Scientist: The target is a GP-PDE domain-containing protein from the Terrabacteria group: MHREATIVLAIAHRGASAYAPENTRAAFDLAIDMGSSLIETDVQLTRDGELVLIHDDLVDRTSDGSGPVADHTLSDLRRLDFGGWFAPEREHQSIVTLTEFWSDYLPRIPACLEIKDPLATEALLRFLGANAYSGDHLQVTSFSWTAVVQARAALATAVGFLSQTFNEDLIDRCARCGFDQVCPPVHLLDAELVDLAHRRGLTVRAWGVRKRSDIDRLFETGADGATTNWPDWIIERSVTH

The starting design is a 75-residue minibinder: RFRFLDDDDDDDEEYEEMYRPARYLVRRYKSHGMSLEEIFENVQYQFAEDFFDFFIEFGDRPEIVREMVEYFFYE

Folding the sequences together gives this model.
């Protein structure tokens, strides 16, 4: 029997980052304009304790500055251009704080935040607790099992484990710990494992989309969504089923 | 010795740029009292995502990442 197309969540990885500089307002605005399901973003801690949206521990790749995020104050980071690296004529982009994202984006589109830096986790969880969202409007994920357990205990939001494997033991462990999601690499997706995760009450949200055939795999296996630099690839596929 | 750490290879600027973030993370986490295993876990996940094209070929080889982390931890 041919399976009818289902809704596969297009999670804009650092925004629509194939088309605009990652983790900037340009990438976030474009993700919304495309009709993405969620925006995914990354949080780092500045020297003066501010939470900013940037993936790397160093500013070098995505800005005209250099050195660790943790060695810069927010004022230092505000002076950098986070757009010019992406394209020669790209409009200047300022660093975005988590507070600005909360006020300017979160009311408009659901979000996924990844906990990456173990040294920033306490500050991030404190922010999330003080600025509460619940349910699926805000999702928190990590490759760190410990960080997901901490988030589950501290927050009412959905939590997911980003994994490098995908098998029955992992699925059973995520379900027993009360996680809402298992998040495997797209190349490990398997229809039987996806079905098992669903039977355990988990959604399956993939990472590592690199090419259009990865999108086909999402739909063929019944995965619930993926982070992608190309949200339009998922959106287009959903329409053309 | 890792190819990434060969001081005699001037043409490996691209590889040095790829491992500089990892060296920074190992040193920072060590200075905050994290164990070698905690650091390996955290750095391994960074390489799984940040260098995806590079680690499609090496992403199922955690021993390479472990050797790099150990090198920076004990240097």
């Amino acid at each position: 029997m041919h399976r009818e197309a289902t809704i596969v969540l297009a999670i804009a990885h650092r925004g629509a980052s194939a088309y605009a500089p990652e983790n900037t307002r340009a990438a976030f605005d474009l993700a919304i304009d495309m009709g993405s399901s969620l925006i995914e973003t990354d949080v780092q801690l500045t020297r003066d304790g501010e939470l900013v949206l940037i993936h790397d521990d160093l500013v070098d790749r995505t800005s005209d500055g250099s050195g660790p995020v943790a060695d810069h104050t927010l004022s230092d980071l505000r002076r950098l251009d986070f757009g010019g690296w992406f394209a020669p004529e790209r409009e200047h982009q300022s660093i975005v704080t988590l507070t600005e994202f909360w006020s300017d984006y979160l009311p408009r589109i659901p979000a996924c935040l990844e906990i990456k830096d173990p040294l920033a986790t306490e500050a991030l969880l404190r922010f999330l607790g003080a600025n509460a969202y619940s349910g699926d409007h805000l999702q928190v994920t990590s490759f760190s099992w410990t960080a997901v357990v901490q988030a589950r205990a501290a927050l009412a939001t959905a939590v997911g484990f980003l994994s490098q494997t995908f098998n029955e033991d992992l699925i059973d462990r995520c379900a027993r710990c009360g996680f809402d999601q298992v998040c495997p690499p797209v190349h490990l997706l398997d229809a039987e494992l996806v079905d098992l995760a669903h039977r355990r009450g988990l959604t399956v949200r993939a990472w590592g989309v690199r090419k259009r055939s990865d999108i086909d795999r999402l739909f063929e296996t019944g995965a619930d969504g993926a982070t992608t630099n190309w949200p339009d690839w998922i959106i287009e596929r959903s329409v053309t089923h | 010795r890792f190819r990434f750490l060969d001081d005699d290879d001037d043409d490996d600027e691209e590889y040095e740029e790829m491992y500089r973030p990892a060296r920074y993370l190992v040193r920072r986490y060590k200075s905050h009292g994290m164990s070698l295993e905690e650091i390996f876990e955290n750095v391994q996940y960074q390489f799984a995502e940040d260098f995806f094209d590079f680690f499609i070929e090496f992403g199922d080889r955690p021993e390479i990442v472990r050797e790099m982390v150990e090198y920076f931890f004990y240097e």

How does it sit?

Colleague: Its helix 2 lies against target D57, L58, D60, P68 and D117 through L119. Helix 3 reaches target residues including H13, K116, F143, Q164, W207 and R210. All structures and binding changes here are computed, without confirmation by measurement. Each mutant builds on the incumbent, the best design so far.

Scientist: Binder L25 touches target D57, and A48 touches target Q164. Would L25→I + A48→T bind less well than the start?

Colleague: Yes, far less well, by prediction. No reliable pose emerges, so contacts cannot explain why.

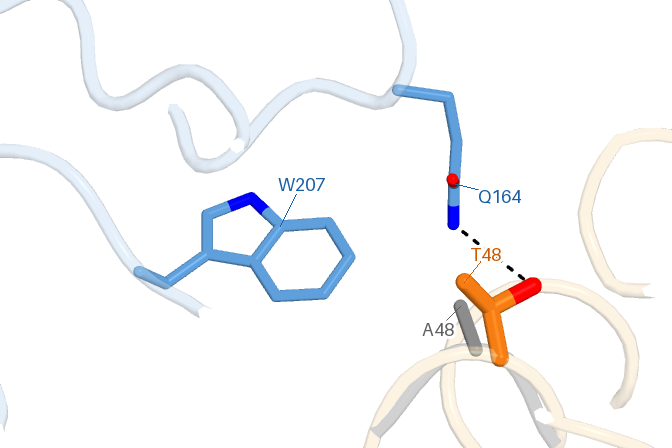
A48→T near target Q164 and W207, with the old side chain gray, the new orange and target residues blue. Only one of the repeated predictions is pictured each time, with dashes for its possible hydrogen bonds; only those that persist from model to model count as bonds in the text.

Scientist: Y45 rests on target F143 and S144, D50 grazes target H55, and E41 has no steady partner. Up, down or flat after E41→Q + Y45→L + D50→T?

Colleague: Predicted binding is flat, so the start stays. Leucine keeps tyrosine's partners, suggesting the ring is dispensable.

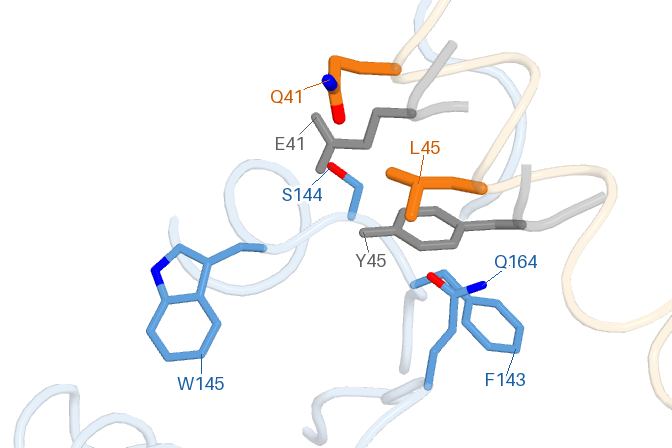
Y45→L and E41→Q, with target F143, S144 and W145.

Scientist: L25 meets target D57, and N42 meets target P118. How does L25→F + N42→Q compare?

Colleague: It is predicted to bind far worse. Both side chains grow, but without a dependable pose, crowding is only a guess.

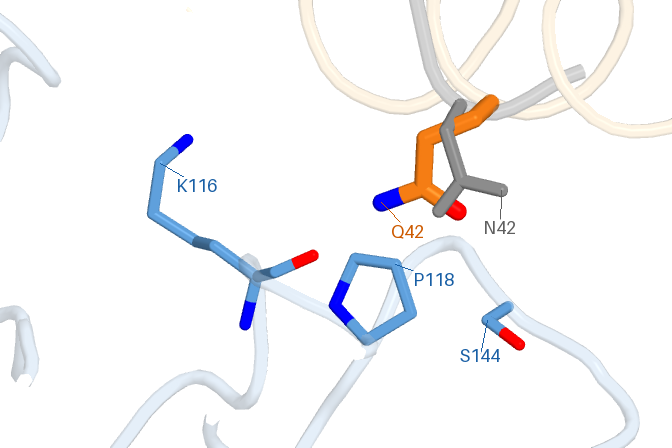
N42→Q laid onto the earlier pose, with target K116, P118 and S144.

Scientist: Y24 lies on target D57, L58 and P68, while E49 hydrogen-bonds to target H13. How does Y24→M + E49→F stack up?

Colleague: Far behind in predicted binding, with its placement uncertain. Phenylalanine may suit glutamate's polar surroundings poorly, though neither mutation is isolated.

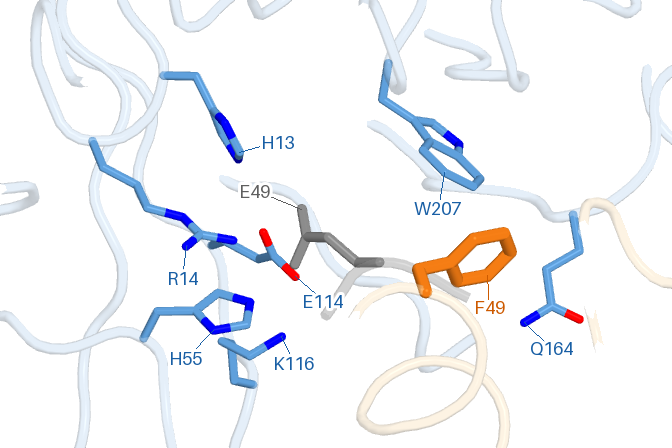
E49→F, with target H13, R14 and H55.

Scientist: R28 forms a salt bridge with target D117 and touches target L119; L25 and E49 meet target D57 and H13. Would skipping L25→N + R28→K + E49→T mean missing a better binder?

Colleague: No, predicted binding falls sharply. There is no trustworthy pose to explain it.

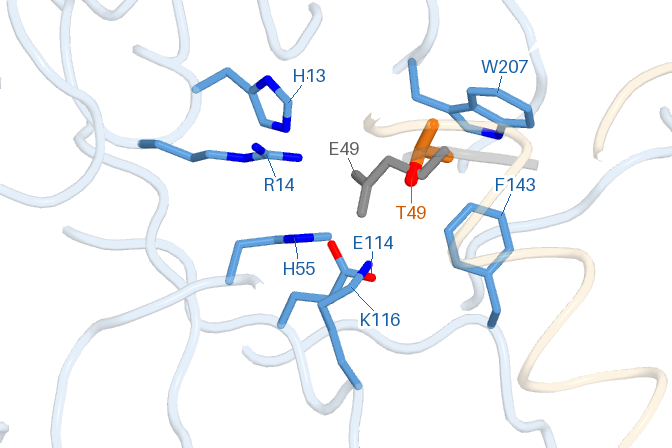
E49→T, with target H13, R14 and H55.

Scientist: Y45 still rests on target F143 and S144. Would Y45→N alone bind less well?

Colleague: No, it is predicted to bind better and becomes the incumbent. N45 keeps target F143, and binder M34 gains target L119. A smaller polar residue may let the binder settle more favorably.

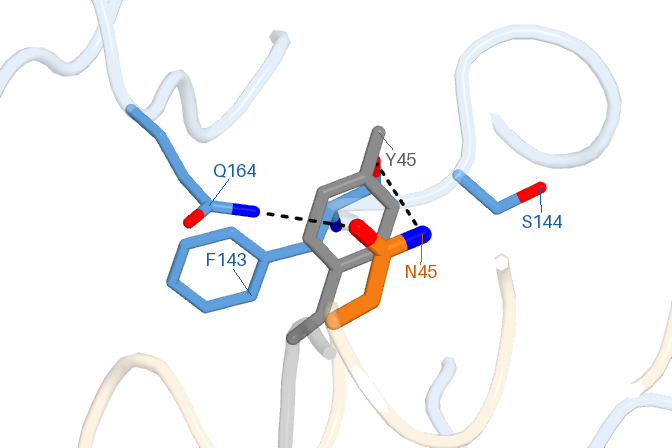
Y45→N, with target F143, S144 and Q164.

Scientist: Y24 covers target D57, L58 and P68, A48 now touches target F143 and Q164, and R1 lacks a steady partner. Up, down or flat after R1→M + Y24→T + A48→S?

Colleague: Far down in predicted binding. T24 retains only target L58, and S48 holds nothing steadily. Lost packing probably outweighs a new salt bridge from binder R28 to target D57.

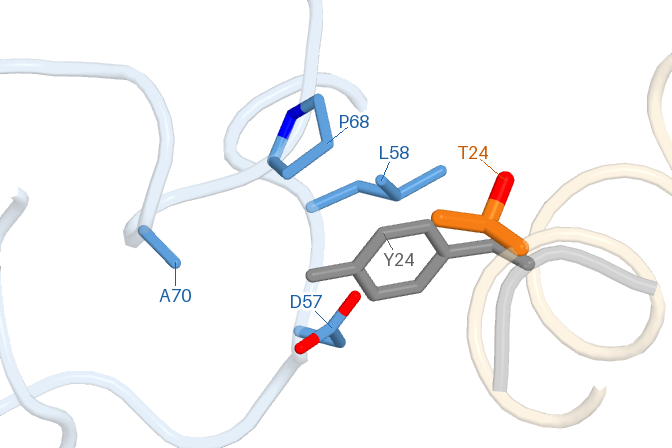
Y24→T, with target D57, L58 and P68.

Scientist: F52 sits against target H187, W207 and R210, while D50 has no stable contact. How does D50→N + F52→W compare?

Colleague: Modelled binding is far worse. Binder N50 and E49 gain hydrogen bonds to target H55, but W52 loses target W207, and E49 loses its bond to target H13. The larger ring may displace helix 3, though either mutation could be responsible.

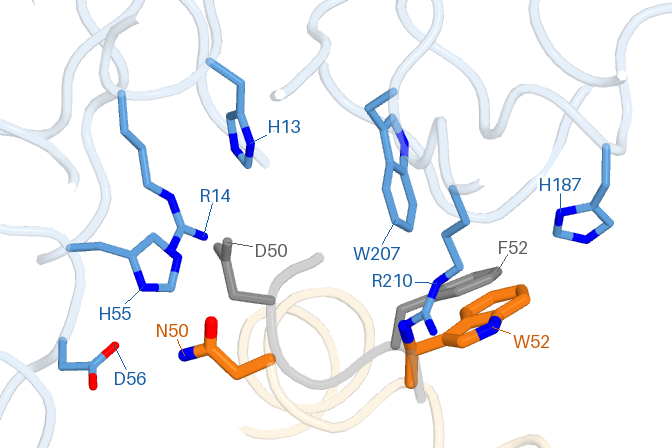
F52→W and D50→N, with target H55, H187, W207 and R210.

Scientist: P21 brushes target L58; R23 and L36 make no lasting contact. How does P21→R + R23→K + L36→V stack up?

Colleague: Ahead in predicted binding, so all three carry forward. R21 forms a salt bridge with target D57, while the other two stay unengaged. Complementing this acidic loop plausibly helps, as might removing proline from a helix.

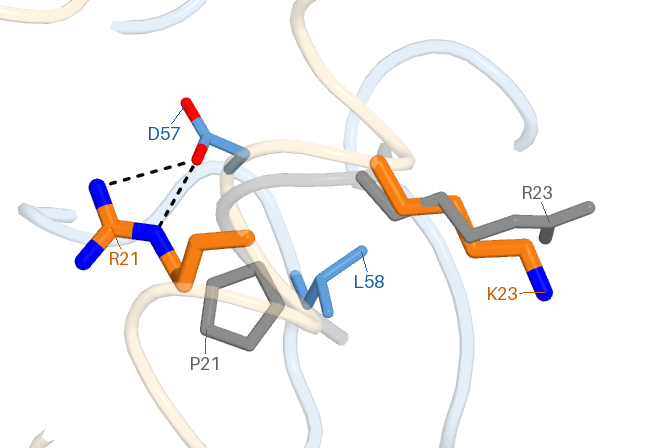
P21→R and R23→K, with target D57 and L58.

Scientist: R28 pairs with target D117, Y29 hydrogen-bonds to it, and both touch target L119. Would skipping R28→K + Y29→L mean missing a better binder?

Colleague: No, predicted binding declines. L29 keeps the packing but loses the hydrogen bond. K28 bridges target D57 and D117, while binder R21 loses its bridge, perhaps through competition.

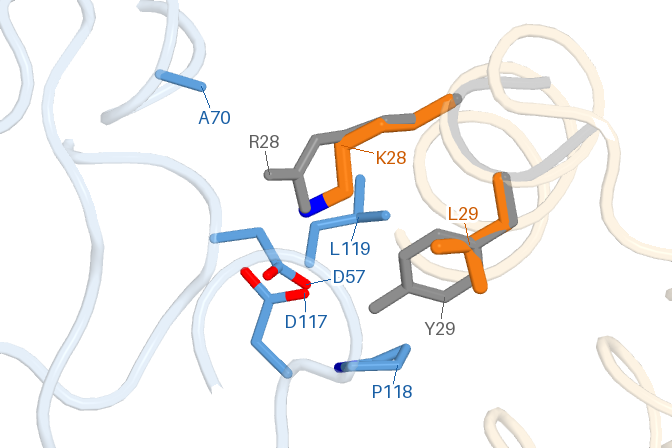
R28→K and Y29→L, with target D57, D117, P118 and L119.

Scientist: R21 pairs with target D57, and Q46 leans on target K116. Would R21→A + Q46→M bind less well?

Colleague: Yes, the predicted drop is large. M46 touches target K116 and D117, and binder D50 gains a bridge to that lysine, but A21 holds nothing steadily. Losing arginine's charge pairing is a likely contributor.

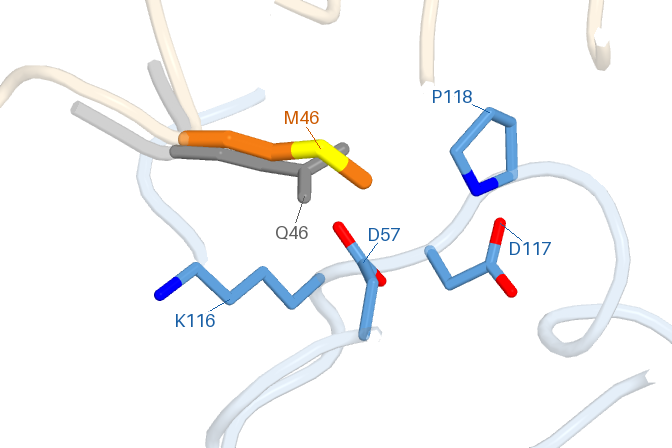
Q46→M, with target D57, K116 and D117.

Scientist: Neither E17 nor E70 has a steady target contact. Up, down or flat after E17→Y + E70→D?

Colleague: Predicted binding is up, making this the incumbent. Y17 hydrogen-bonds to target D56 and lies against target D56, L58, D60 and R61, while D70 stays unengaged. Tyrosine probably helps by extending the interface and removing negative charge near an acidic loop.

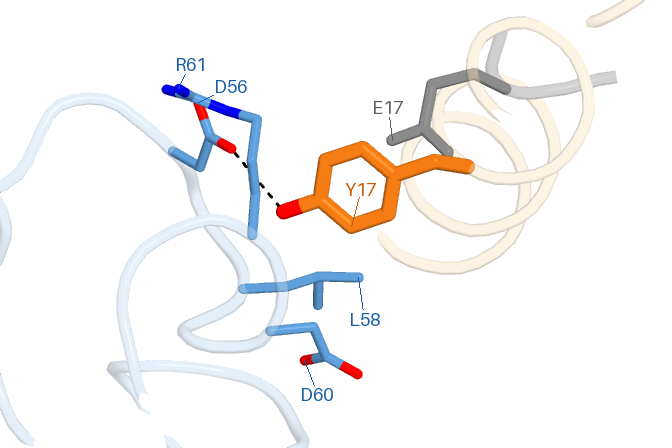
E17→Y, with target D56, L58, D60 and R61.

Scientist: R20 bridges to target D60, and A48 touches target F143. How does R20→K + A48→T compare?

Colleague: It is expected to bind comparably, so the incumbent stays. K20 keeps the bridge, and T48 adds target W207 and a hydrogen bond to target Q164. Binder Y17 loses target L58 and D60, possibly cancelling the gains.

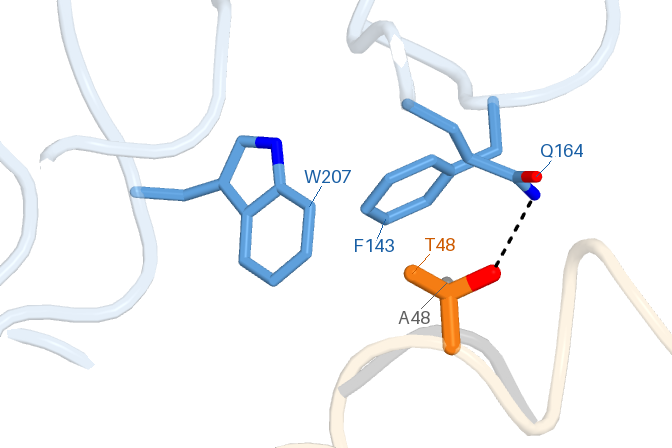
A48→T, with target F143, Q164 and W207.

Scientist: D6 and D10 have no stable target partners. How does D6→N + D10→E stack up?

Colleague: Roughly level in predicted binding, and not kept. Neither new residue engages the target, although binder F52 gains a backbone hydrogen bond to target R210.

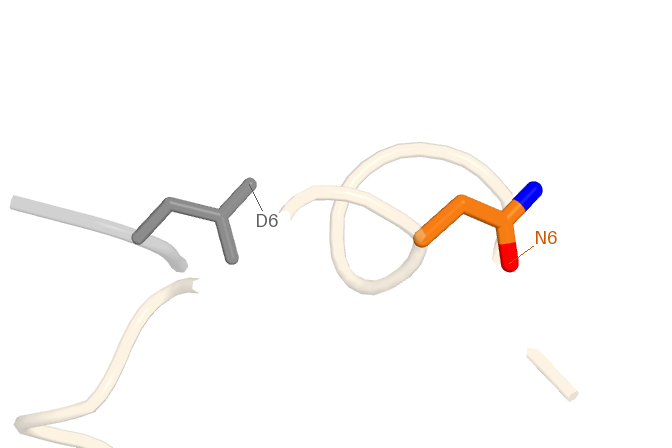
D6→N, with the old binder laid onto the new pose and no target residue close enough to draw.

Scientist: L25 touches target D57, and Q46 touches target K116. Would skipping L25→E + Q46→H mean missing a better binder?

Colleague: No, computed binding declines. H46 hydrogen-bonds to the backbone of target K116, but E25 puts negative charge beside target D57, and binder E49 loses a salt bridge to target R14. Both electrostatic changes could hurt.

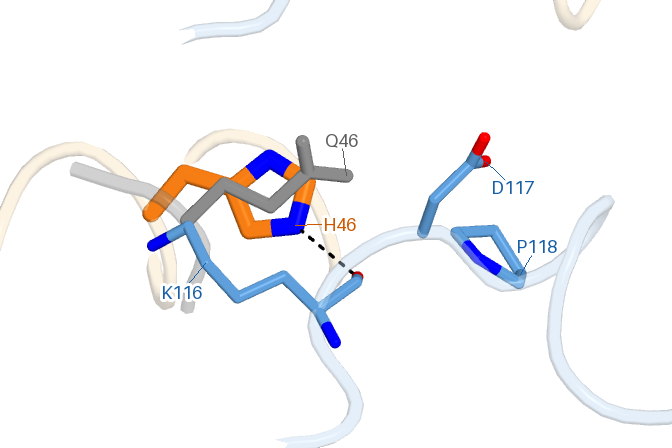
Q46→H, with target K116, D117 and P118.

Scientist: Y24 covers target D57, L58 and P68, binder R61 skims target Q164 and W207, and I56 has no steady partner. Would Y24→S + I56→M + R61→Q bind less well?

Colleague: No, about as well by prediction, so the incumbent holds. S24 hardly reaches its partners, but M56 gains target R210 and binder R28 gains target A70. These may compensate, or Y17 and R21 may now secure that loop sufficiently.

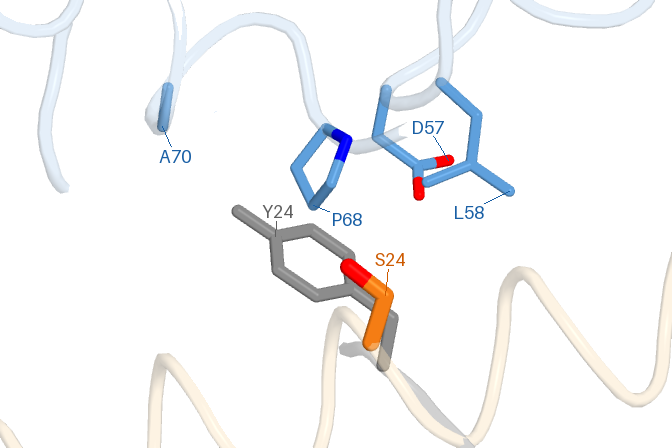
Y24→S, with target D57, L58, P68 and A70.

Scientist: A48 touches target F143, F52 meets target H187, W207, G208 and R210, and binder R61 skims target Q164 and W207. Up, down or flat after A48→T + F52→L + R61→Q?

Colleague: Flat in predicted binding, and not adopted. L52 retains target W207 and R210, while T48 again hydrogen-bonds to target Q164, perhaps offsetting the lost ring.

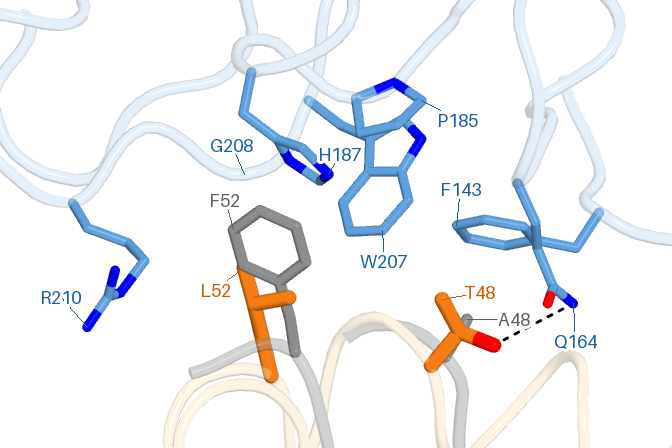
F52→L and A48→T, with target F143, Q164, W207 and R210.

Scientist: M34 touches target P118; N45 and A48 touch target F143. How does M34→F + N45→R + A48→L compare?

Colleague: Predicted binding is comparable, leaving the incumbent in place. The new residues add target L119, S144 and Q164 respectively. The contacts don't explain why that brings no gain.

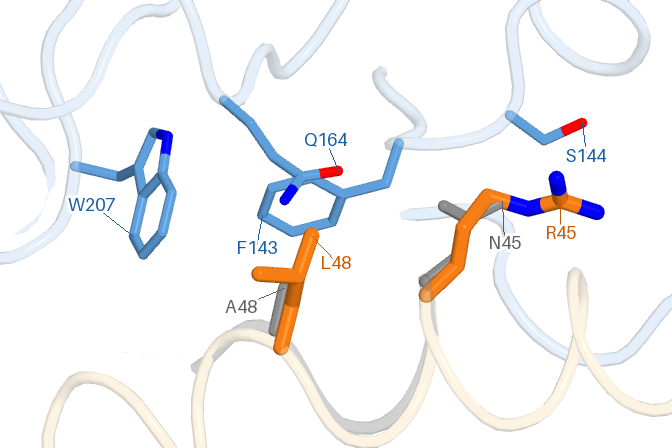
A48→L and N45→R, with target F143, S144 and Q164.

Scientist: Which design is best overall?

Colleague: The one carrying E17→Y + P21→R + R23→K + L36→V + Y45→N + E70→D, predicted to bind far better than the start: RFRFLDDDDDDDEEYEYMYRRAKYLVRRYKSHGMSVEEIFENVQNQFAEDFFDFFIEFGDRPEIVREMVDYFFYE

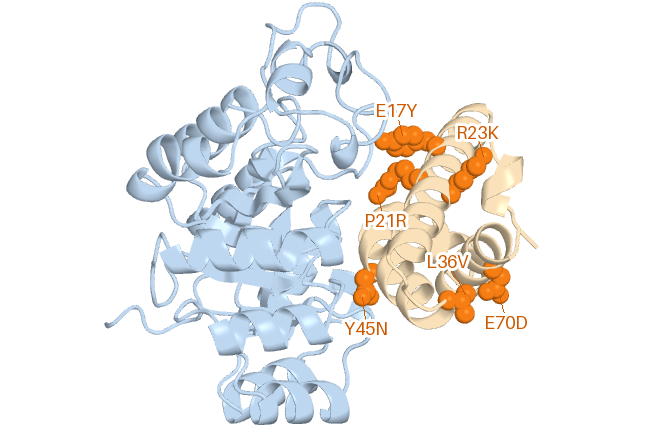
The final complex, with the target pale blue, the binder pale orange and side chains that differ from the start as orange spheres.

Scientist: What does this target want from a binder?

Colleague: Along the target's acidic D56 to D60 stretch, the predictions favor tyrosine at binder position 17, a positive charge at 20 and arginine at 21. They favor keeping binder R28 and Y29 against target D117 through L119. On helix 3, they favor asparagine at 45, the only mutation to win alone, glutamate at 49 facing target H13, R14 and H55, and phenylalanine or leucine at 52 against target W207 and R210. Position 48 can accept threonine or leucine, and 24 can shrink, at least in later designs.

They argue against tryptophan at 52, losing packing at 24 and 48 together, and replacing binder L25, Q46 or E49. Each of those warnings comes from combined mutations, so individual blame remains an inference.